# A minibinder at the surface of a bacterial acylphosphatase

The target was a bacterial acylphosphatase.

Target sequence: MAVKRAHLWIEGRVQGVFYRAWTRQMATGLGLKGWVKNLPDGRVEAVFEGPEEKVQEAIKHCWQGPPAARVTDIDIQWEEPEGDYKGFEIRYY

Starting binder sequence: SFYDMIVTARISFDENGEISDVKITDEKGVILNDSDELRNVVRNGDPLAAAKLRRLIAQHLGPPRAGGTYEFTVTMREIQKVLKEVEKELEAQ

Predicted starting complex, target first:
Amino acid sequence: MAVKRAHLWIEGRVQGVFYRAWTRQMATGLGLKGWVKNLPDGRVEAVFEGPEEKVQEAIKHCWQGPPAARVTDIDIQWEEPEGDYKGFEIRYY
Amino acid sequence: SFYDMIVTARISFDENGEISDVKITDEKGVILNDSDELRNVVRNGDPLAAAKLRRLIAQHLGPPRAGGTYEFTVTMREIQKVLKEVEKELEAQ
């Protein structure tokens, strides 16, 4: 089992469409830990940590997002797992 | 699933009938939108969003009055339908 951490910056029509709420529901359903937040520049930033197959599935879902979203680009950085997330949360700051 | 999520919608109108606040919370009280996301979703003073939200309120509580605050439970599916309808009408302009 390989635990991975993916750090995403998501561009497009991704704020004001419940992207963060959708992301929490999706990630929780996959058993992933991490967080999602809105950035001041209009992007959404997310971290997924868990089994590699589930992290890759989450990334695939992020291209779709909730129905009102229109994702135009996702930057991904793979990072060393930190292992101290307790669940998946929405961050406001 | 995201669409089946039960949320509480709290919608406030000013005395002119314009939206002054919209808050969507999950069953644990976690706020699923923020003030900026709210404004993007319903666009402050946007007659299309206000009309759709009044219709949603009427379906659950009866016709809203100007200047009132309305609170009811809905599914995220219903919220997403409002967003999609607003987006579709803006694209037609």

Every structure and every effect on binding described here is a computed estimate, plausible perhaps, but not a measurement.

## Helix 3 and the surrounding scaffold

The first design made the replacement Q80->N in helix 3 of the binder, and it was predicted to compromise affinity for the target. Both amides lay against target P67, but with asparagine, which is shorter by a methylene, binder F2 lost its contact with target P66. The longer side chain may have helped to seat the binder on this proline-rich loop. Only predicted improvements were carried forward, so the starting sequence remained the working design.

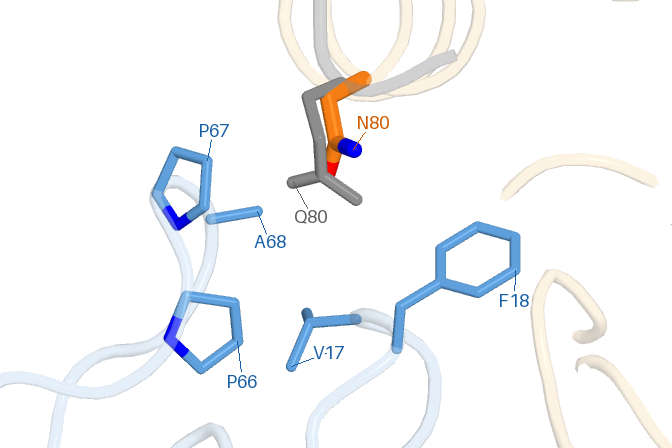
Q80->N beside target P66, P67 and A68, with the old side chain in gray, the new one in orange and target residues in blue. In every panel, a dashed line is a polar contact in that particular model; only those that persist from model to model count as bonds in the text.

The variant with I79->L and E91->R, both in helix 3, seemed in the model to bind about as strongly as the working design. Leucine met target F18 as isoleucine had, although binder N33 and L83 drew away from that ring. Binder E91 had only grazed target R13, and the arginine found no lasting partner. Either aliphatic shape apparently served at position 79, and neither replacement was kept.

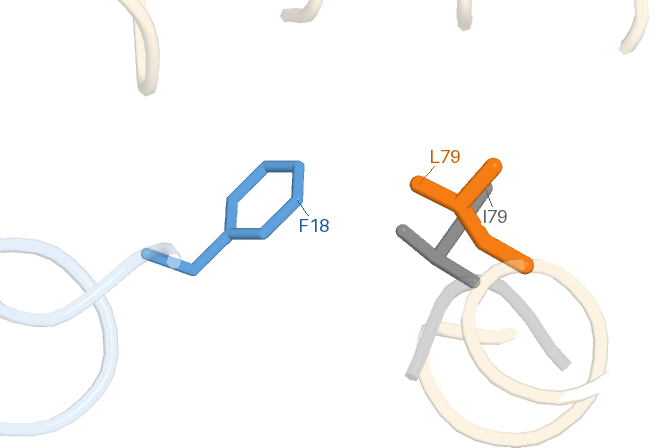
I79->L next to target F18.

Where V41->T in helix 1 and V82->I in helix 3 were made together, predicted affinity was preserved. Neither valine had been in regular contact with the target. The threonine just brushed target G16 and the isoleucine stayed clear, so the added hydroxyl and the extra carbon probably had little to act upon.

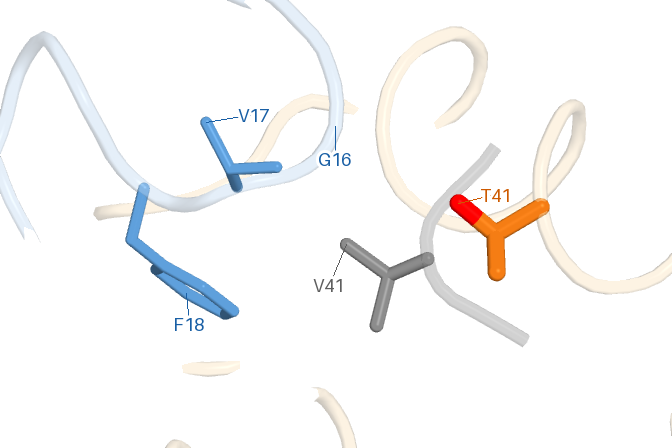
V41->T near target G16, V17 and F18.

The F13->L replacement, in strand 1 of the binder, spared the computed affinity. Neither side chain engaged the target, and leucine presumably retained enough hydrophobic character for whatever role the phenylalanine had in the fold. The working design was unchanged.

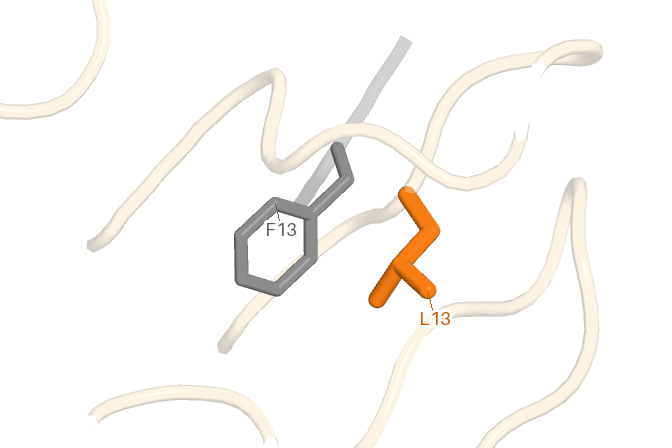
F13->L in the binder, with no target residue near enough to be drawn.

## The loop and strand facing target R24 and Y92

The V30->E variant was predicted to bind about as strongly as the working design. In this binder loop, valine had only skimmed target R24 and Y92, whereas glutamate formed a salt bridge with R24. Elsewhere, binder F2 reached target P67 and binder Q80 hydrogen-bonded to the backbone of target V17 and A68, while binder M5 left target Q25. The new polar contacts may have done little more than repay the cost of displacing water, and the replacement was set aside.

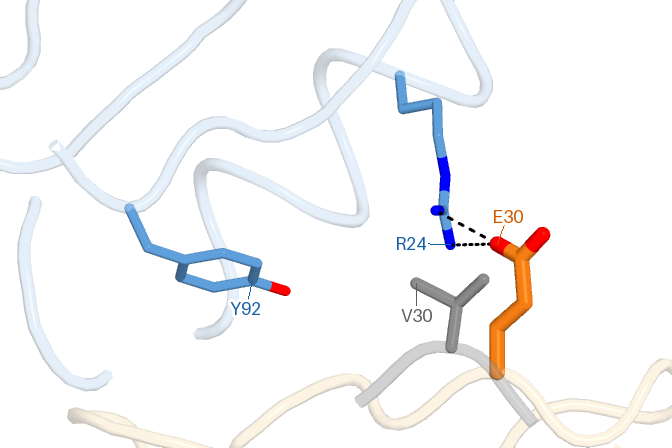
V30->E beside target R24 and Y92.

Where L32->F was made in strand 3, the binder's predicted affinity slipped. Phenylalanine covered target F18 and A21, as leucine had, but its neighbours rearranged. Binder I31 lost its backbone hydrogen bond to target Y92, and binder N33 moved from target F18 to Y92. A new hydrogen bond from binder E37 to target N38 evidently did not compensate. The ring was probably too bulky for a site that leucine filled comfortably.

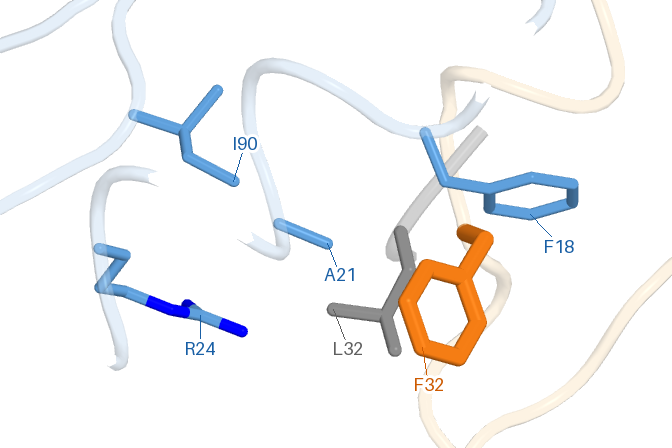
L32->F among target F18, A21, R24 and I90.

## The charged rim and the aromatic patch

The paired replacements E87->Q and E91->K, in helix 3, left predicted affinity intact. Binder E87 had formed a salt bridge with target R13, and the neutral glutamine rested on target A68 instead. The lysine gave up the faint touch that E91 had made on R13, and the salt bridge from binder E37 to target R20 also disappeared. These ion pairs therefore seemed dispensable in this setting, but the design offered no gain to carry forward.

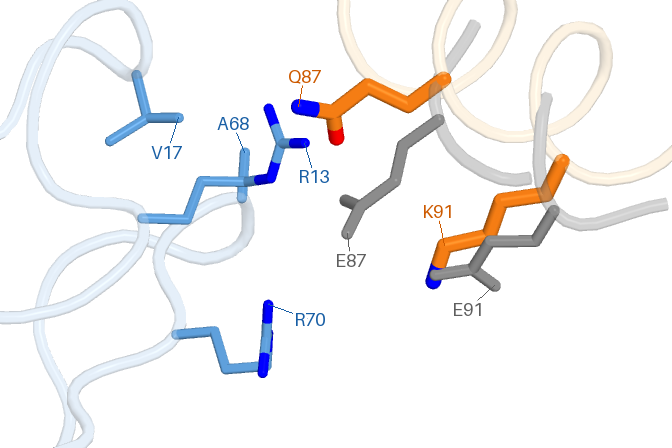
E87->Q and E91->K near target R13, A68 and R70.

With S1->Y at the amino terminus and E87->L in helix 3, the modelled binder appeared to hold the target about as strongly as the working design. Serine had lightly touched target Q25, while tyrosine made no persistent contact. Leucine traded the salt bridge with target R13 for glancing contacts with R13, V17 and A68. Binder E91 meanwhile paired with target R70, which may have offset the loss.

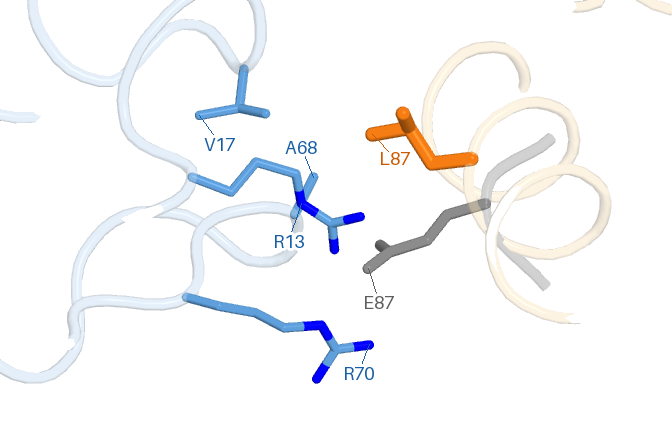
E87->L facing target R13, V17, A68 and R70.

Where V41->F was made in helix 1, computed affinity held steady. The large ring found no more of a foothold on the target than valine had. Together with the earlier threonine, this suggested that the position was fairly indifferent to size and polarity in the starting binder, which remained the working design.

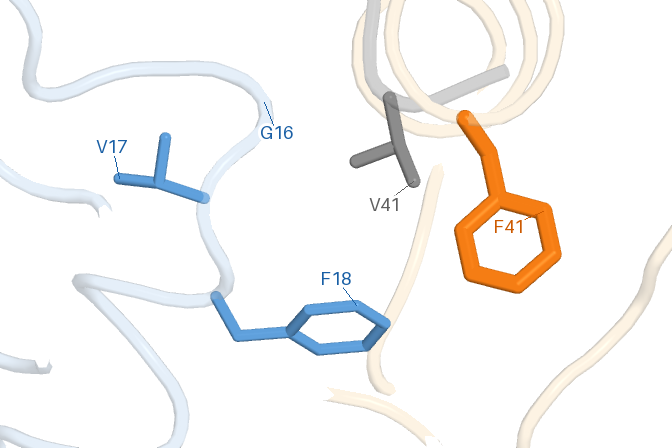
V41->F near target G16, V17 and F18.

The F2->L replacement, in the binder's amino-terminal loop, severely compromised predicted affinity. Phenylalanine had nestled against target F18, A21, W22 and P66, a nonpolar patch whose aromatic and proline rings suit a flat aromatic partner. The leucine variant could not be placed reliably on the target, so its contacts were unknown. Because leucine is also hydrophobic, the likely inference was that this site needed the size and shape of the ring.

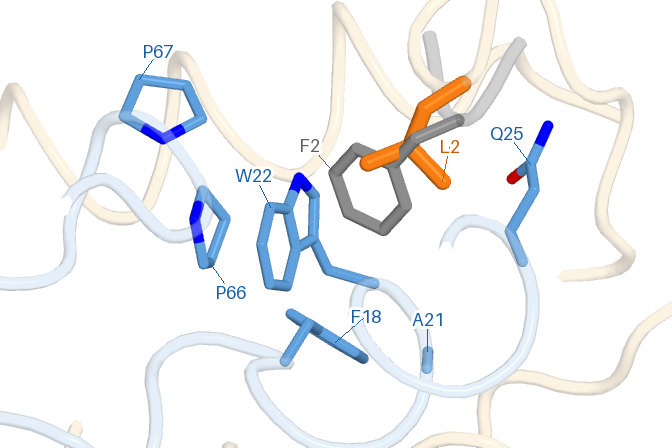
F2->L among target F18, A21, W22 and P66.

The variant combining D26->A, in the loop after strand 2, with E87->R in helix 3 was predicted to bind far less strongly than the working design. Binder D26 had paired with target R24, and binder E87 with target R13. Without them, no dependable binding arrangement emerged. Simply removing the charge at position 87 had been tolerated, so suspicion fell on the loss of D26, on a new positive charge facing target R13 and R70, or on both.

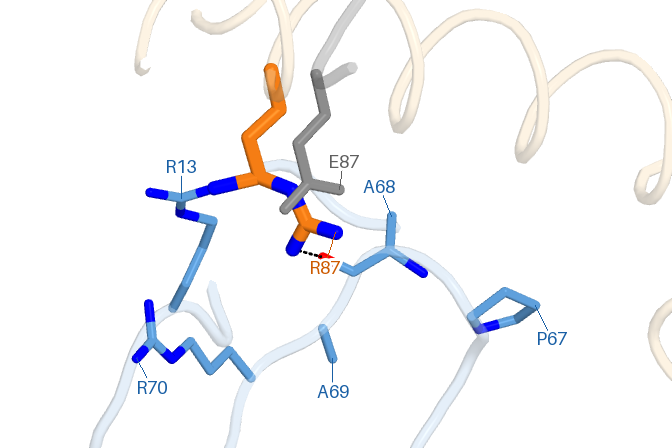
E87->R near target R13, A68 and R70.

## In and around strand 3

Where I31->V was made, in the loop leading into strand 3, the binder's expected affinity was preserved. Both residues formed a backbone hydrogen bond with target Y92. A main-chain interaction need not depend on the side chain, which probably explained why trimming a carbon mattered so little.

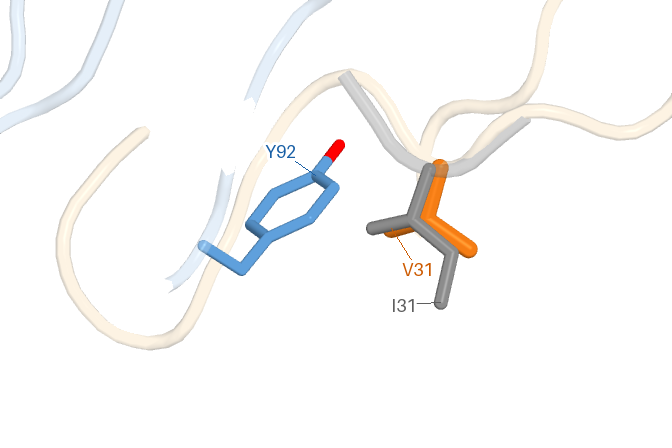
I31->V beside target Y92.

The replacements I31->R and E87->D, in that loop and in helix 3, together spared predicted affinity. The backbone bond to target Y92 survived even the change to a long, charged side chain, and aspartate maintained the salt bridge with target R13 despite its shorter reach. Each position had retained the chemical group its contact required. Neither this design nor the preceding one displaced the working design.

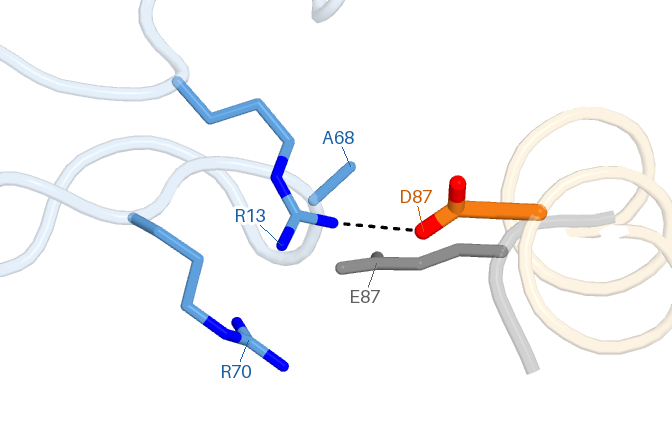
E87->D near target R13, A68 and R70.

The variant with L32->Y in strand 3 and E87->S in helix 3 seemed, by prediction, to bind far less strongly than the working design. Binder L32 had sat on target F18 and A21, and binder E87 had paired with target R13, but the variant gave no trustworthy complex to compare. Tyrosine was the likelier cause, since phenylalanine had already been unfavorable at position 32 and other neutral residues had been accepted at 87. A contribution from the serine could not be excluded.

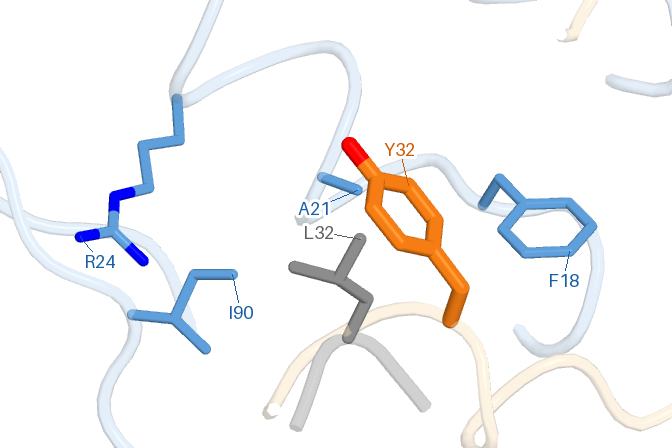
L32->Y among target F18, A21, R24 and I90.

Where D34->Y was made in strand 3, predicted affinity fell steeply. The aspartate had formed a salt bridge with target R20, and with tyrosine the binder's position on the target became uncertain. The replacement both removed a negative charge and introduced a large ring, so either lost attraction or crowding could have been responsible. The aspartate was retained.

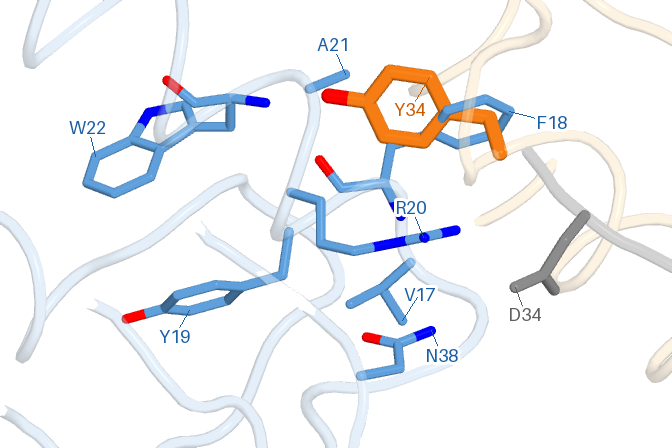
D34->Y, with the variant laid onto the earlier design's pose, near target F18, R20 and N38.

The replacements N33->M in strand 3 and E91->R in helix 3 greatly boosted predicted affinity. Asparagine had contacted target F18, whereas the flexible, nonpolar methionine spread over both G16 and F18. Binder I31 now leaned on target Y92, binder L32 made a backbone hydrogen bond to target R20, and binder E37 hydrogen-bonded to target N38. In exchange, binder M5 left target Q25, binder E37 left target G16, and binder D34 lost its salt bridge with target R20, which was evidently not essential here.

Methionine was the more plausible source of the gain, although it was never tried alone. The arginine replaced a marginal contact with a positive charge close to target R13, and it had brought no benefit when paired with I79->L. Both replacements passed into the new working design.

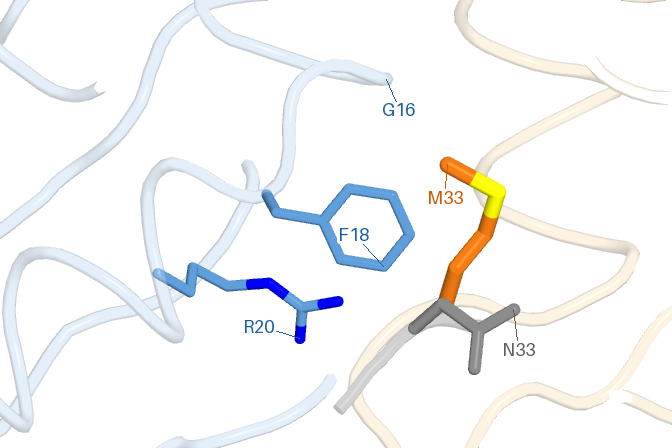
N33->M beside target G16, F18 and R20.

## Helices 1 and 2 and the surface around target F18

The K52->S variant, altered in helix 2, was predicted to bind more strongly than this new working design. Lysine had held its positive charge near target R13, while serine made no sustained contact, so relief of repulsion was a reasonable explanation. The interface also shifted. Binder F2 gained contact with target F18, and binder E37 with target Q15 and G16, while binder N40 lost its hydrogen bonds to target Q15 and the L39 backbone, along with its contact with target P40. The serine was carried forward.

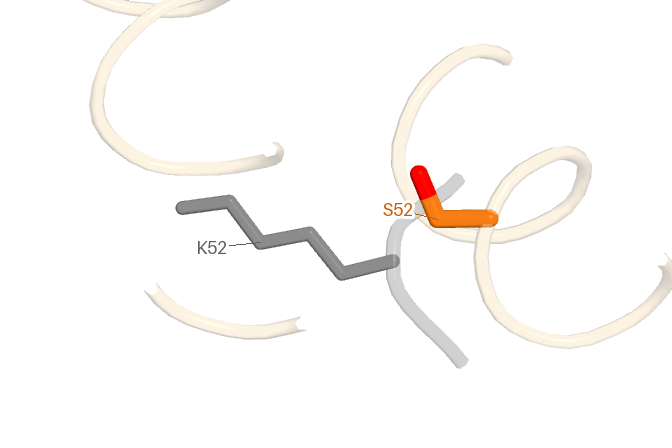
K52->S, with the old binder laid onto the new pose and no target residue near enough to be drawn.

Where L38->Y and N40->Y were then made in helix 1, computed affinity climbed. Binder N40 had rested against target Q15. Its tyrosine successor lay on target D41 and G42 and hydrogen-bonded to the D41 backbone, a fitting use of a side chain that combines a flat face with a polar tip. Binder V41 moved from target R13 and G16 to Q15, binder D46 formed a salt bridge with target R13, and binder M5 regained target Q25, although binder F2 lost target F18.

Position 38 had no regular contact with the target before or after. This pointed to Y40 as the main contributor, without ruling out an indirect effect of Y38 on the helix. Both tyrosines joined the working design.

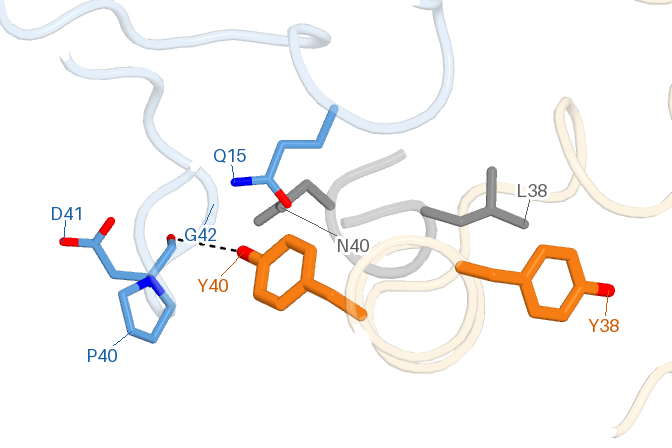
N40->Y and L38->Y, with the old binder laid onto the new pose, shown with target Q15, P40, D41 and G42.

The I24->V replacement, in strand 2, spared predicted affinity. Valine still reached target F18, as isoleucine had, so a slightly smaller branched side chain apparently sufficed. With no advantage predicted, isoleucine stayed.

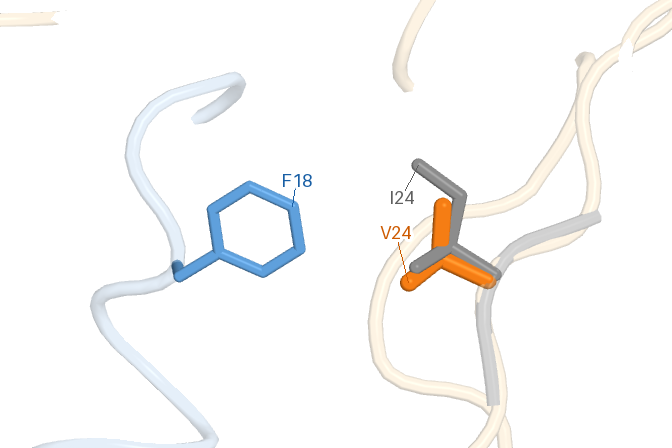
I24->V next to target F18.

## The interface as a whole

The best design overall carried N33->M, L38->Y, N40->Y, K52->S and E91->R. It was predicted to bind far more strongly than the starting binder, and its interface was modelled with confidence.

Final binder sequence: SFYDMIVTARISFDENGEISDVKITDEKGVILMDSDEYRYVVRNGDPLAAASLRRLIAQHLGPPRAGGTYEFTVTMREIQKVLKEVEKELRAQ

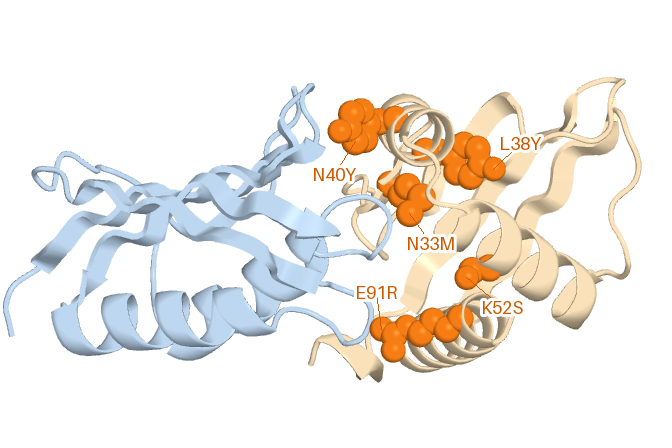
The whole final complex, with the target in pale blue, the binder in pale orange and the side chains that differ from the start as orange spheres.

The predictions favored a nonpolar enclosure for target F18, built from binder I24, L32, M33, M76, I79 and L83. Modest aliphatic changes were tolerated at positions 24 and 79, while position 32 did better with leucine than with an aromatic ring. Methionine at 33, spanning target G16 and F18, accompanied the largest gain. At binder position 2, phenylalanine was strongly preferred to leucine for the patch around target A21, W22 and P66, and at position 80 glutamine was preferred to asparagine beside target P67. A tyrosine at binder position 40 appeared to extend the interface usefully onto target D41 and G42.

Around this centre the target presented arginines, and the favored design met them largely with acids: binder D26 for target R24, E37 for R20, D46 for R13, and E87 for R13 and R70. Not every ion pair was needed, since binder position 87 accepted neutral residues and an added salt bridge at position 30 brought no gain. Binder position 31 held target Y92 through the backbone and accepted quite different side chains.

The predictions argued against removing the ring at binder position 2, placing aromatic bulk at 32 or 34, and keeping lysine at 52 near target R13. They also disfavored losing D26 while putting arginine at 87. Positive charge on the rim was not always prohibitive, however, since the best design still carried R91 close to target R70.